# Nanobody replacements at the interface with a Fusobacterium HEAT repeat protein

The target is a HEAT repeat domain-containing protein from Fusobacterium.

Target sequence: MIVGGEFYLKNSNFNEILCKLSKDKNHYQHENIALIFENLHSPKLINCVYNLAVMELDYTKEDEFFNIARKCTYALGYTNTPKAKEKLELLAKNENELIREYAIKQLNRHDFTDKDVEEQD

Starting nanobody, numbered sequentially: EVKLVESGGGLVQPGGSLRLSCAASGRIFRILYMGWYRQTPGKQRDLVAGIFEFGVRYYGDSVKGRFTISRDNTKNTVYLQMNSLKPEDTAVYYCAAWIVLLDTGSLRPYWGQGTQVTVSS

Structure prediction before any mutation:
Amino acid sequence: MIVGGEFYLKNSNFNEILCKLSKDKNHYQHENIALIFENLHSPKLINCVYNLAVMELDYTKEDEFFNIARKCTYALGYTNTPKAKEKLELLAKNENELIREYAIKQLNRHDFTDKDVEEQD
Amino acid sequence: EVKLVESGGGLVQPGGSLRLSCAASGRIFRILYMGWYRQTPGKQRDLVAGIFEFGVRYYGDSVKGRFTISRDNTKNTVYLQMNSLKPEDTAVYYCAAWIVLLDTGSLRPYWGQGTQVTVSS
Repeated sequence: MIVGGEFYLKNSNFNEILCKLSKDKNHYQHENIALIFENLHSPKLINCVYNLAVMELDYTKEDEFFNIARKCTYALGYTNTPKAKEKLELLAKNENELIREYAIKQLNRHDFTDKDVEEQD
Repeated sequence: EVKLVESGGGLVQPGGSLRLSCAASGRIFRILYMGWYRQTPGKQRDLVAGIFEFGVRYYGDSVKGRFTISRDNTKNTVYLQMNSLKPEDTAVYYCAAWIVLLDTGSLRPYWGQGTQVTVSS
């Protein structure tokens, strides 16, 4: 398994590590990160989840199902906050038809009434 | 019940080496992340090193190049090889993990009780 770049974090925060790793294009683990986002669905990570959903990655060009984006839409849906809804609404306008479909499904599955919090970058 | 048990701490001279182990036990579906943190009295726990299930590793600035983290997924165990130890490395070392529980599928953080490392002449 190829090791990504080094990450230096004060306070050793799992959310900070995960978000930095999601932005780094020098590895092949972005779908695994999206799966972690889905399992965690932290309201602190909404921006990082959205950015991963729309990130262009050369090594994922063979993925005709857009599994990274799909998992990110689930993460946003499970987060269930107004900010997560806002990001799903942006994804529902994405140029890619399948990503739009994933986002719309999540918009229809949740009420987005959970409370937003101070977010990660 | 999930437990994290650290071992391998002790007293060592400056320039020496120690190897810490942390074993996770219980009804575990998968361990997404394991890490080592350390704490001196009166301070917050600082990241020493972390490793994801898929092999990406992180190191704190003060240990880069001297410490190596690894994991054995067949034993649910993480290791910290500490070389070129300095008095500044003296601390209680804690294992932490983000674990998906077998029974619920929930992702939860867990901490060990800590193991003392003392680097002294």

All structures, and all judgments of whether a replacement strengthens, weakens or maintains binding, are computed rather than measured.

## Aromatic side chains and the target helices

The first design makes the CDR2 replacements F52R and F54D. Binder Phe52 lies against target Phe14, Ile17, Leu18, Leu21 and Ile36, and binder Phe54 against Leu21, Gln29, Asn32 and Ile36. The pair is predicted to be very harmful, so the starting nanobody remains the parent sequence. No reliable binding arrangement emerges, probably because two charges are poorly accommodated on this largely nonpolar surface.

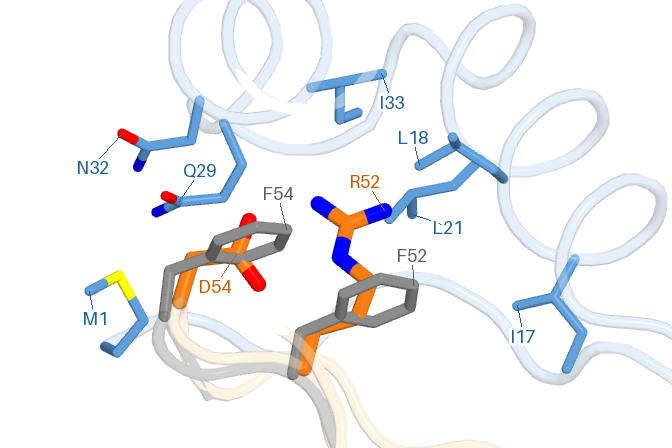
F52R and F54D overlaid on the parent pose near target Ile17, Leu21 and Gln29, with old side chains gray, new ones orange and target residues blue. The close-ups each come from a single predicted structure, whose polar contacts are dashed; a bond that most other predictions lack is treated as absent in the text.

The next design combines Y33F in CDR1 with P109Q in CDR3. Binder Tyr33 touches target Phe14, while Pro109 has no consistent partner. The prediction is strongly helpful, and this becomes the parent sequence. Phe33 still meets Phe14, and Gln109 makes no stable contact. The binder shifts, its Tyr58 gaining a hydrogen bond to the target Ser12 backbone and its Val56 leaving Leu21. Removing a hydroxyl may suit the nonpolar surroundings, but neither replacement can be credited alone.

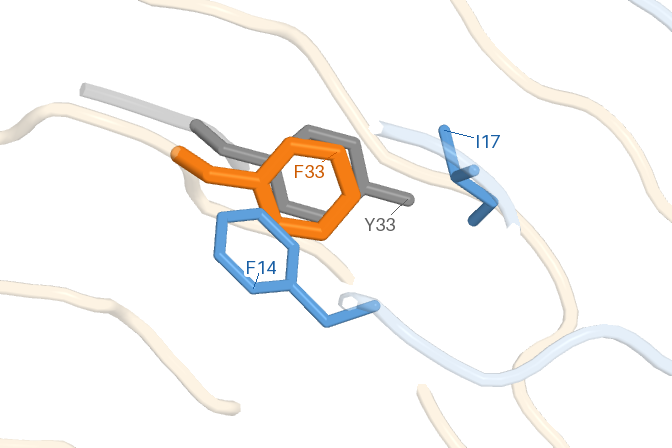
Y33F beside target Phe14 and Ile17.

L32Y replaces a CDR1 leucine that touches only target Ile36. It is predicted to be helpful and is carried forward. Tyr32 spans target Leu35, Ile36 and Asn39 and hydrogen-bonds to Asn39, which suggests that the ring covers more of the helix while the hydroxyl supplies a polar partner.

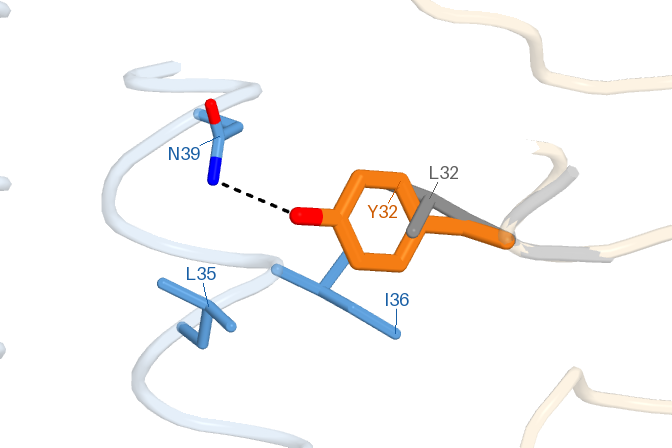
L32Y beside target Leu35, Ile36 and Asn39.

## CDR2 between the target strand and helices

V56T and Y58F are made together. In the parent sequence, Val56 contacts target Ile2 and Phe7, and Tyr58 contacts Phe7, Leu9, Ser12 and Ile17. The combination is predicted to be harmful and is dropped. Thr56 meets Phe7 and Leu21, Phe58 trades Ser12 for Leu21, and binder Tyr59 gains a backbone hydrogen bond with target Leu9. These contacts do not readily explain the decline.

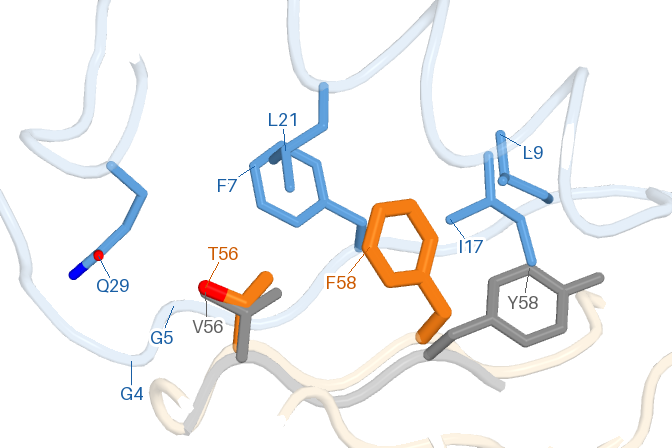
V56T and Y58F near target Phe7, Leu9, Ile17 and Leu21.

Another design pairs F54L with R57T. Binder Phe54 rests on target Leu21, Gln29, Asn32 and Ile33. Binder Arg57 forms backbone hydrogen bonds with target Gly5 and Phe7 and a salt bridge with Glu6. The predicted effect is severely harmful, and the parent sequence stands. The variant cannot be placed with confidence, possibly because its hold on both helices and strand weakens at once.

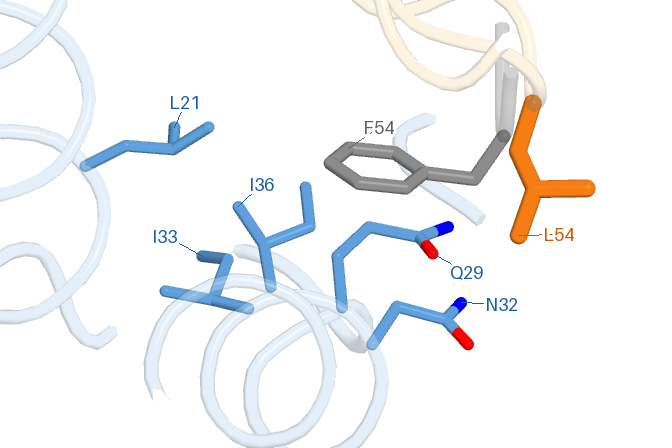
F54L overlaid on the parent pose near target Leu21, Gln29, Asn32 and Ile33.

R57T is then combined with Y32L, altering the binder arginine at target Glu6 and the tyrosine bonded to target Asn39. This too is predicted to be very harmful and is discarded. Leu32 touches Ile36 and Asn39 without the hydrogen bond, and Thr57 has no lasting contact. Binder Leu47 and Tyr58 also lose target Ile17 and Phe7, respectively. Reversing L32Y likely accounts for some of the cost, and lost strand pairing may add to it.

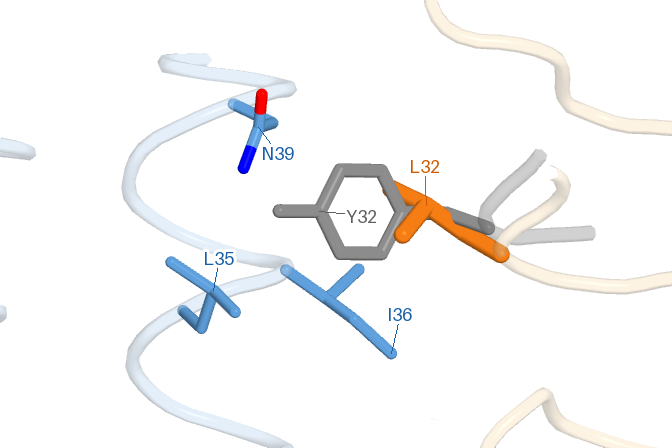
Y32L beside target Leu35, Ile36 and Asn39.

V56T returns alongside Y58P, again changing the two binder residues that share target Phe7. The pair is predicted to be harmless but offers no gain, so it is not adopted. Thr56 contacts target Phe7 and Leu21, Pro58 contacts Phe7 and Ile17, and binder Tyr59 gains the backbone bond with Leu9. Since proline fares better than phenylalanine beside the same Thr56, position 58 appears not to need an aromatic ring.

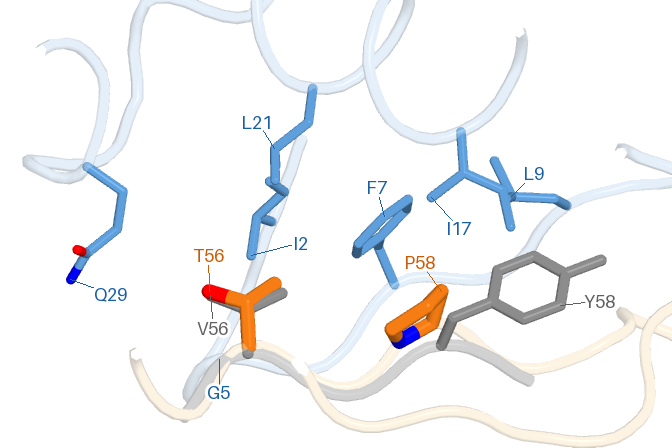
V56T and Y58P near target Phe7, Leu9, Ile17 and Leu21.

Y32L and F52T remove two binder rings, one along target Leu35, Ile36 and Asn39, the other among Phe7, Phe14, Ile17, Leu18, Leu21 and Ile36. Together they are predicted to be highly harmful, and neither is kept. Modelling yields no dependable pose. Threonine is probably too small and polar for the Phe52 site, although Y32L may share the responsibility.

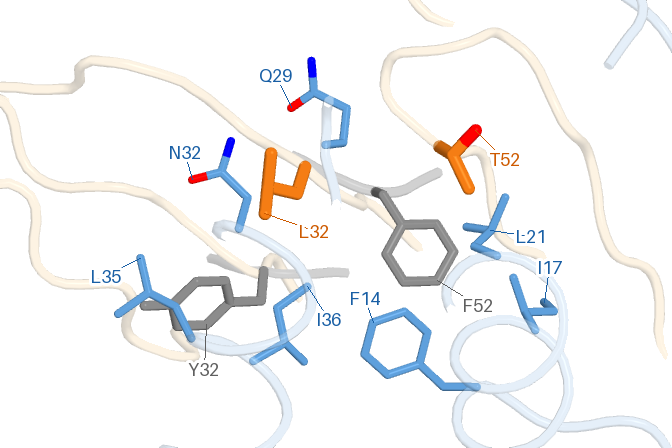
F52T and Y32L near target Phe14, Ile17, Leu21 and Ile36.

In the following design, F54T replaces the ring against target Leu21, Gln29, Asn32 and Ile33, and V56L enlarges the side chain at target Ile2 and Phe7. A very harmful effect is predicted, leaving the parent sequence in place. The binding geometry is again uncertain. Loss of Phe54 is a plausible cause, but it is not isolated here.

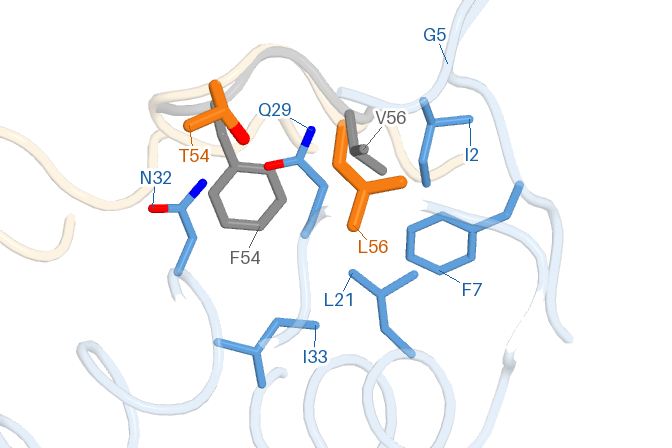
F54T and V56L overlaid on the parent pose near target Phe7, Leu21, Gln29 and Asn32.

R30Q alters a CDR1 arginine that only grazes target Leu35, while R57K alters the one paired with target Gly5, Glu6 and Phe7. These replacements are predicted to be harmless, and the parent sequence is retained. Gln30 has no regular partner. Lys57 keeps both backbone bonds and still touches Glu6 without the salt bridge, suggesting that strand pairing matters more than that particular ion pair.

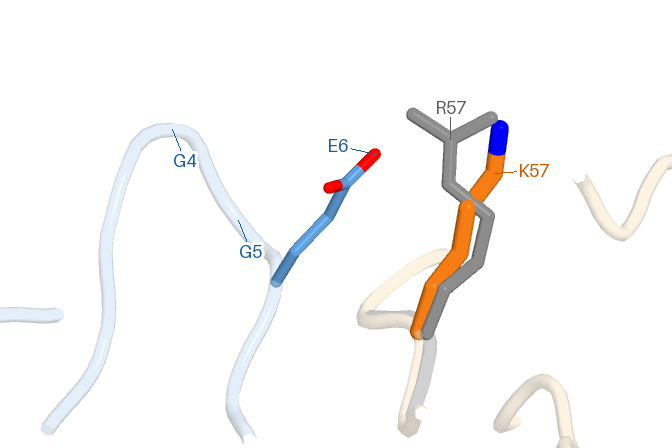
R57K beside target Gly4, Gly5 and Glu6.

V56I and Y58V revisit the binder valine at target Ile2 and Phe7 and the tyrosine at Phe7, Leu9, Ser12 and Ile17. The pair is predicted to be helpful and enters the parent sequence. Ile56 reaches target Phe7, Leu21, His27 and Gln29, while Val58 sits on Leu9 and Ile17. In the binder framework, Tyr37 gains a hydrogen bond to the target Ser12 backbone, and Asp46 gains one to Asn11. More nonpolar bulk at 56 and less at 58 may let the framework settle against this loop.

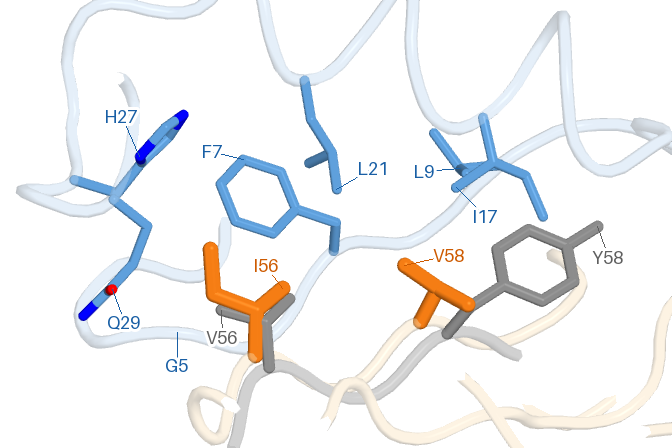
V56I and Y58V among target Phe7, Leu9, Ile17, Leu21, His27 and Gln29.

E53S replaces a CDR2 glutamate with no persistent target contact. It is predicted to be harmless, without a benefit to carry forward. Ser53 is likewise unengaged, which probably explains the tolerance, although binder Phe54 loses target Ile33 and binder Trp98 loses Leu40.

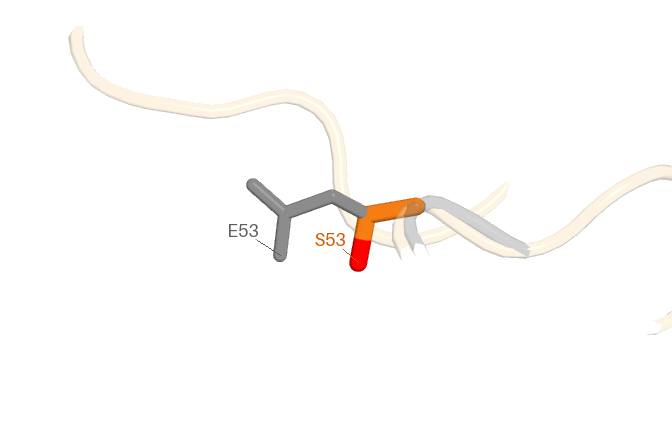
E53S, with no target residue close enough to be drawn.

## Binder residues around target Phe14

Y32D and F33E put acidic residues where binder Tyr32 meets target Ile36 and Asn39 and binder Phe33 meets Phe14. The prediction is harmful, and the design is set aside. Asp32 retains only Ile36, Glu33 still touches Phe14, and the bonds from binder Tyr37 and Asp46 to the target loop disappear. Carboxylates are likely a poor match for these hydrophobic partners.

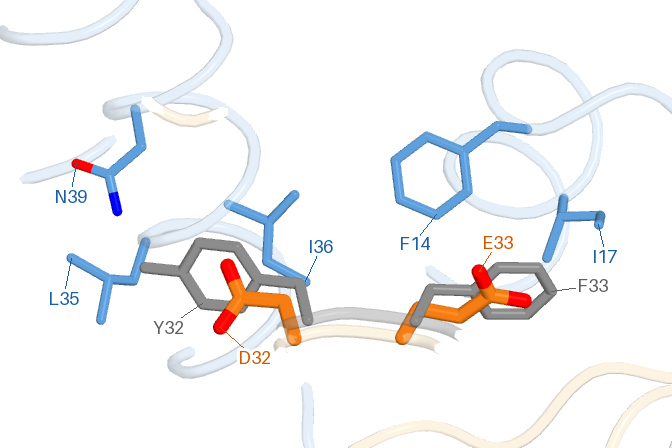
Y32D and F33E near target Phe14, Ile36 and Asn39.

F33I and R57Y change the ring at target Phe14 and the arginine bridging to target Glu6. This combination is also predicted to be harmful and is not kept. Ile33 maintains the Phe14 contact, and Tyr57 preserves the backbone pairing but cannot form a salt bridge. Binder Asp46 and Leu47 lose their hydrogen bonds to target Asn11, so either replacement may disturb how the framework sits.

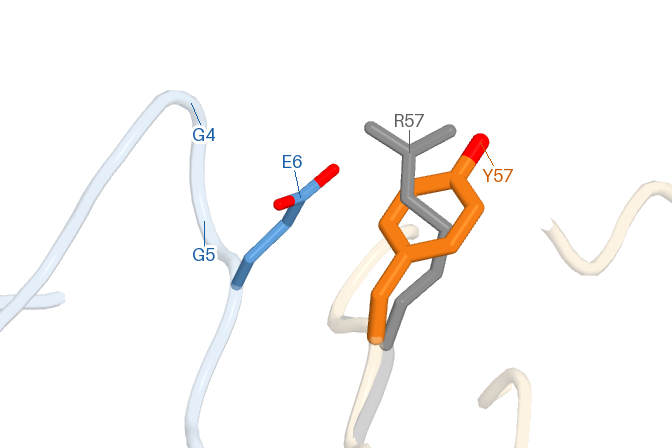
R57Y beside target Gly4, Gly5 and Glu6.

On its own, F33T replaces the same ring at target Phe14. It is predicted to be very harmful, so Phe33 stays. Thr33 still touches Phe14, but binder Tyr37 and Asp46 lose their bonds to target Ser12 and Asn11. Contact alone is apparently insufficient, and a broad nonpolar ring may help position the binder. The contacts do not explain why this design fares worse than those with Glu33 or Ile33.

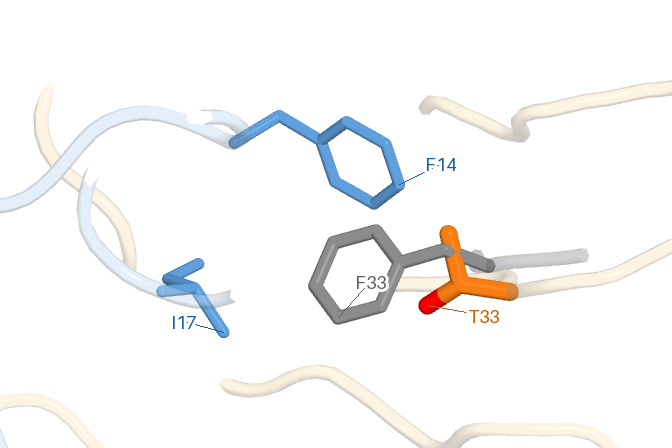
F33T beside target Phe14 and Ile17.

R30P and W98Y replace the arginine that brushes target Leu35 and the CDR3 tryptophan spanning target Phe14 and Leu40. Their predicted effect is harmful, and both are dropped. Pro30 makes no sustained contact, Tyr98 reaches only Phe14, and binder Phe54 loses target Ile33. The smaller ring may fail to span the site, though proline could also distort CDR1.

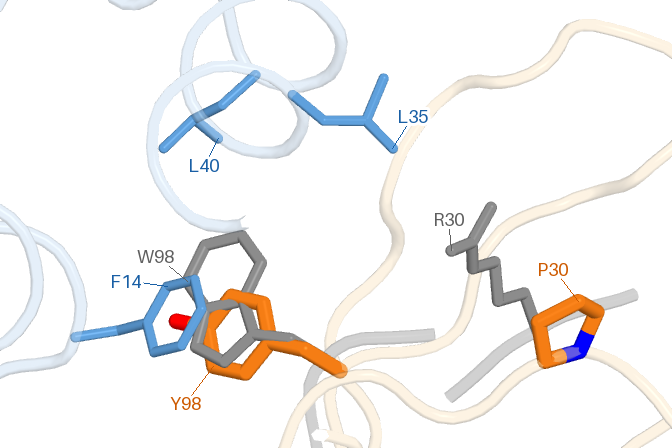
W98Y and R30P near target Phe14, Leu35 and Leu40.

## The two ends of the CDR2 contact

V58M lengthens the binder side chain resting on target Leu9 and Ile17. The replacement is predicted to be harmful, and valine is retained. Met58 adds target Phe7 and Leu21, but binder Asp46 and Leu47 lose their hydrogen bonds to Asn11, and Leu47 leaves Leu9. Like Phe58 earlier, methionine extends to Leu21, and extra reach here may come at the expense of the surrounding fit.

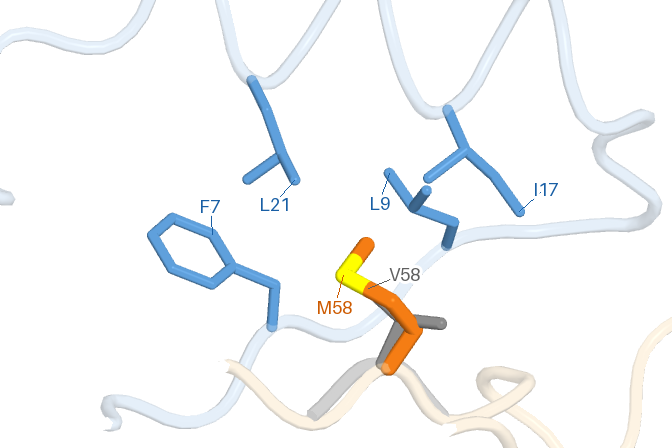
V58M among target Phe7, Leu9, Ile17 and Leu21.

F54S is paired with Y59L. Binder Phe54 contacts target Gln29, Asn32 and Ile33, while binder Tyr59 lies on Glu6 and Tyr8 and shares backbone bonds with Phe7 and Leu9. The pair is predicted to be strongly harmful and is discarded. Leu59 preserves those strand contacts, but Ser54 keeps only Gln29, and binder Tyr32 moves from target Ile36 and Asn39 to Asn32 and Leu35, losing its hydrogen bond. This pattern points toward the missing Phe54 ring without excluding an effect of Y59L.

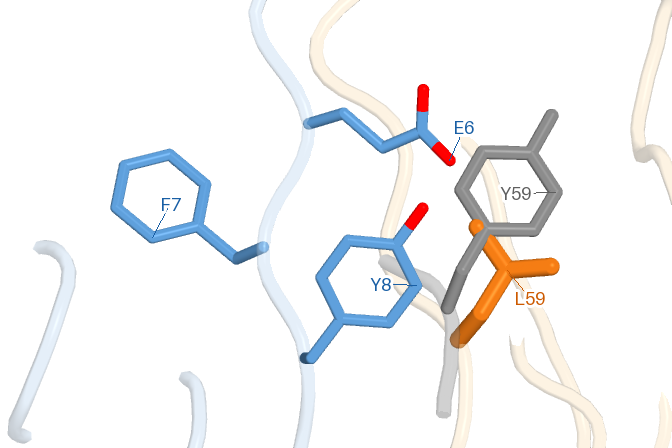
Y59L beside target Glu6, Phe7 and Tyr8.

## The whole interface

The best design carries L32Y, Y33F, V56I, Y58V and P109Q. It is predicted to bind far better than the starting nanobody, and its interface is modelled with confidence.

Final sequence: EVKLVESGGGLVQPGGSLRLSCAASGRIFRIYFMGWYRQTPGKQRDLVAGIFEFGIRVYGDSVKGRFTISRDNTKNTVYLQMNSLKPEDTAVYYCAAWIVLLDTGSLRQYWGQGTQVTVSS

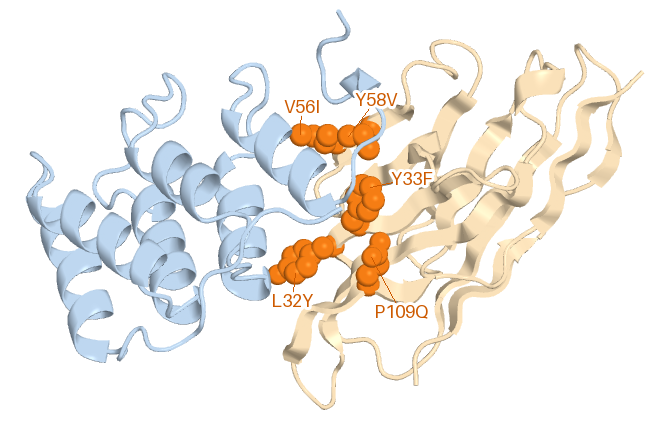
The final complex, with the target pale blue, the binder pale orange and side chains that differ from the start as orange spheres.

Against the target helices, the predictions favor aromatic binder side chains: Phe52 in the hydrophobic patch around Ile17 and Leu21, Phe54 beside Gln29 and Ile33, Phe33 and Trp98 on Phe14, and Tyr32 hydrogen-bonded to Asn39. Single replacements support the choices at 32 and 33, whereas the others rest on paired changes.

Along the target strand, they favor backbone pairing through binder positions 57 and 59, with arginine or lysine at 57. They also favor nonpolar Ile56 together with compact Val58, a combination in which framework Tyr37, Asp46 and Leu47 bond to the target loop at Asn11 and Ser12. Binder positions 30 and 53 tolerate glutamine and serine, respectively. The predictions disfavor small or charged residues in place of the helix-facing rings, designs with threonine at 57, and added bulk at 58 that gains local contacts while costing framework hydrogen bonds.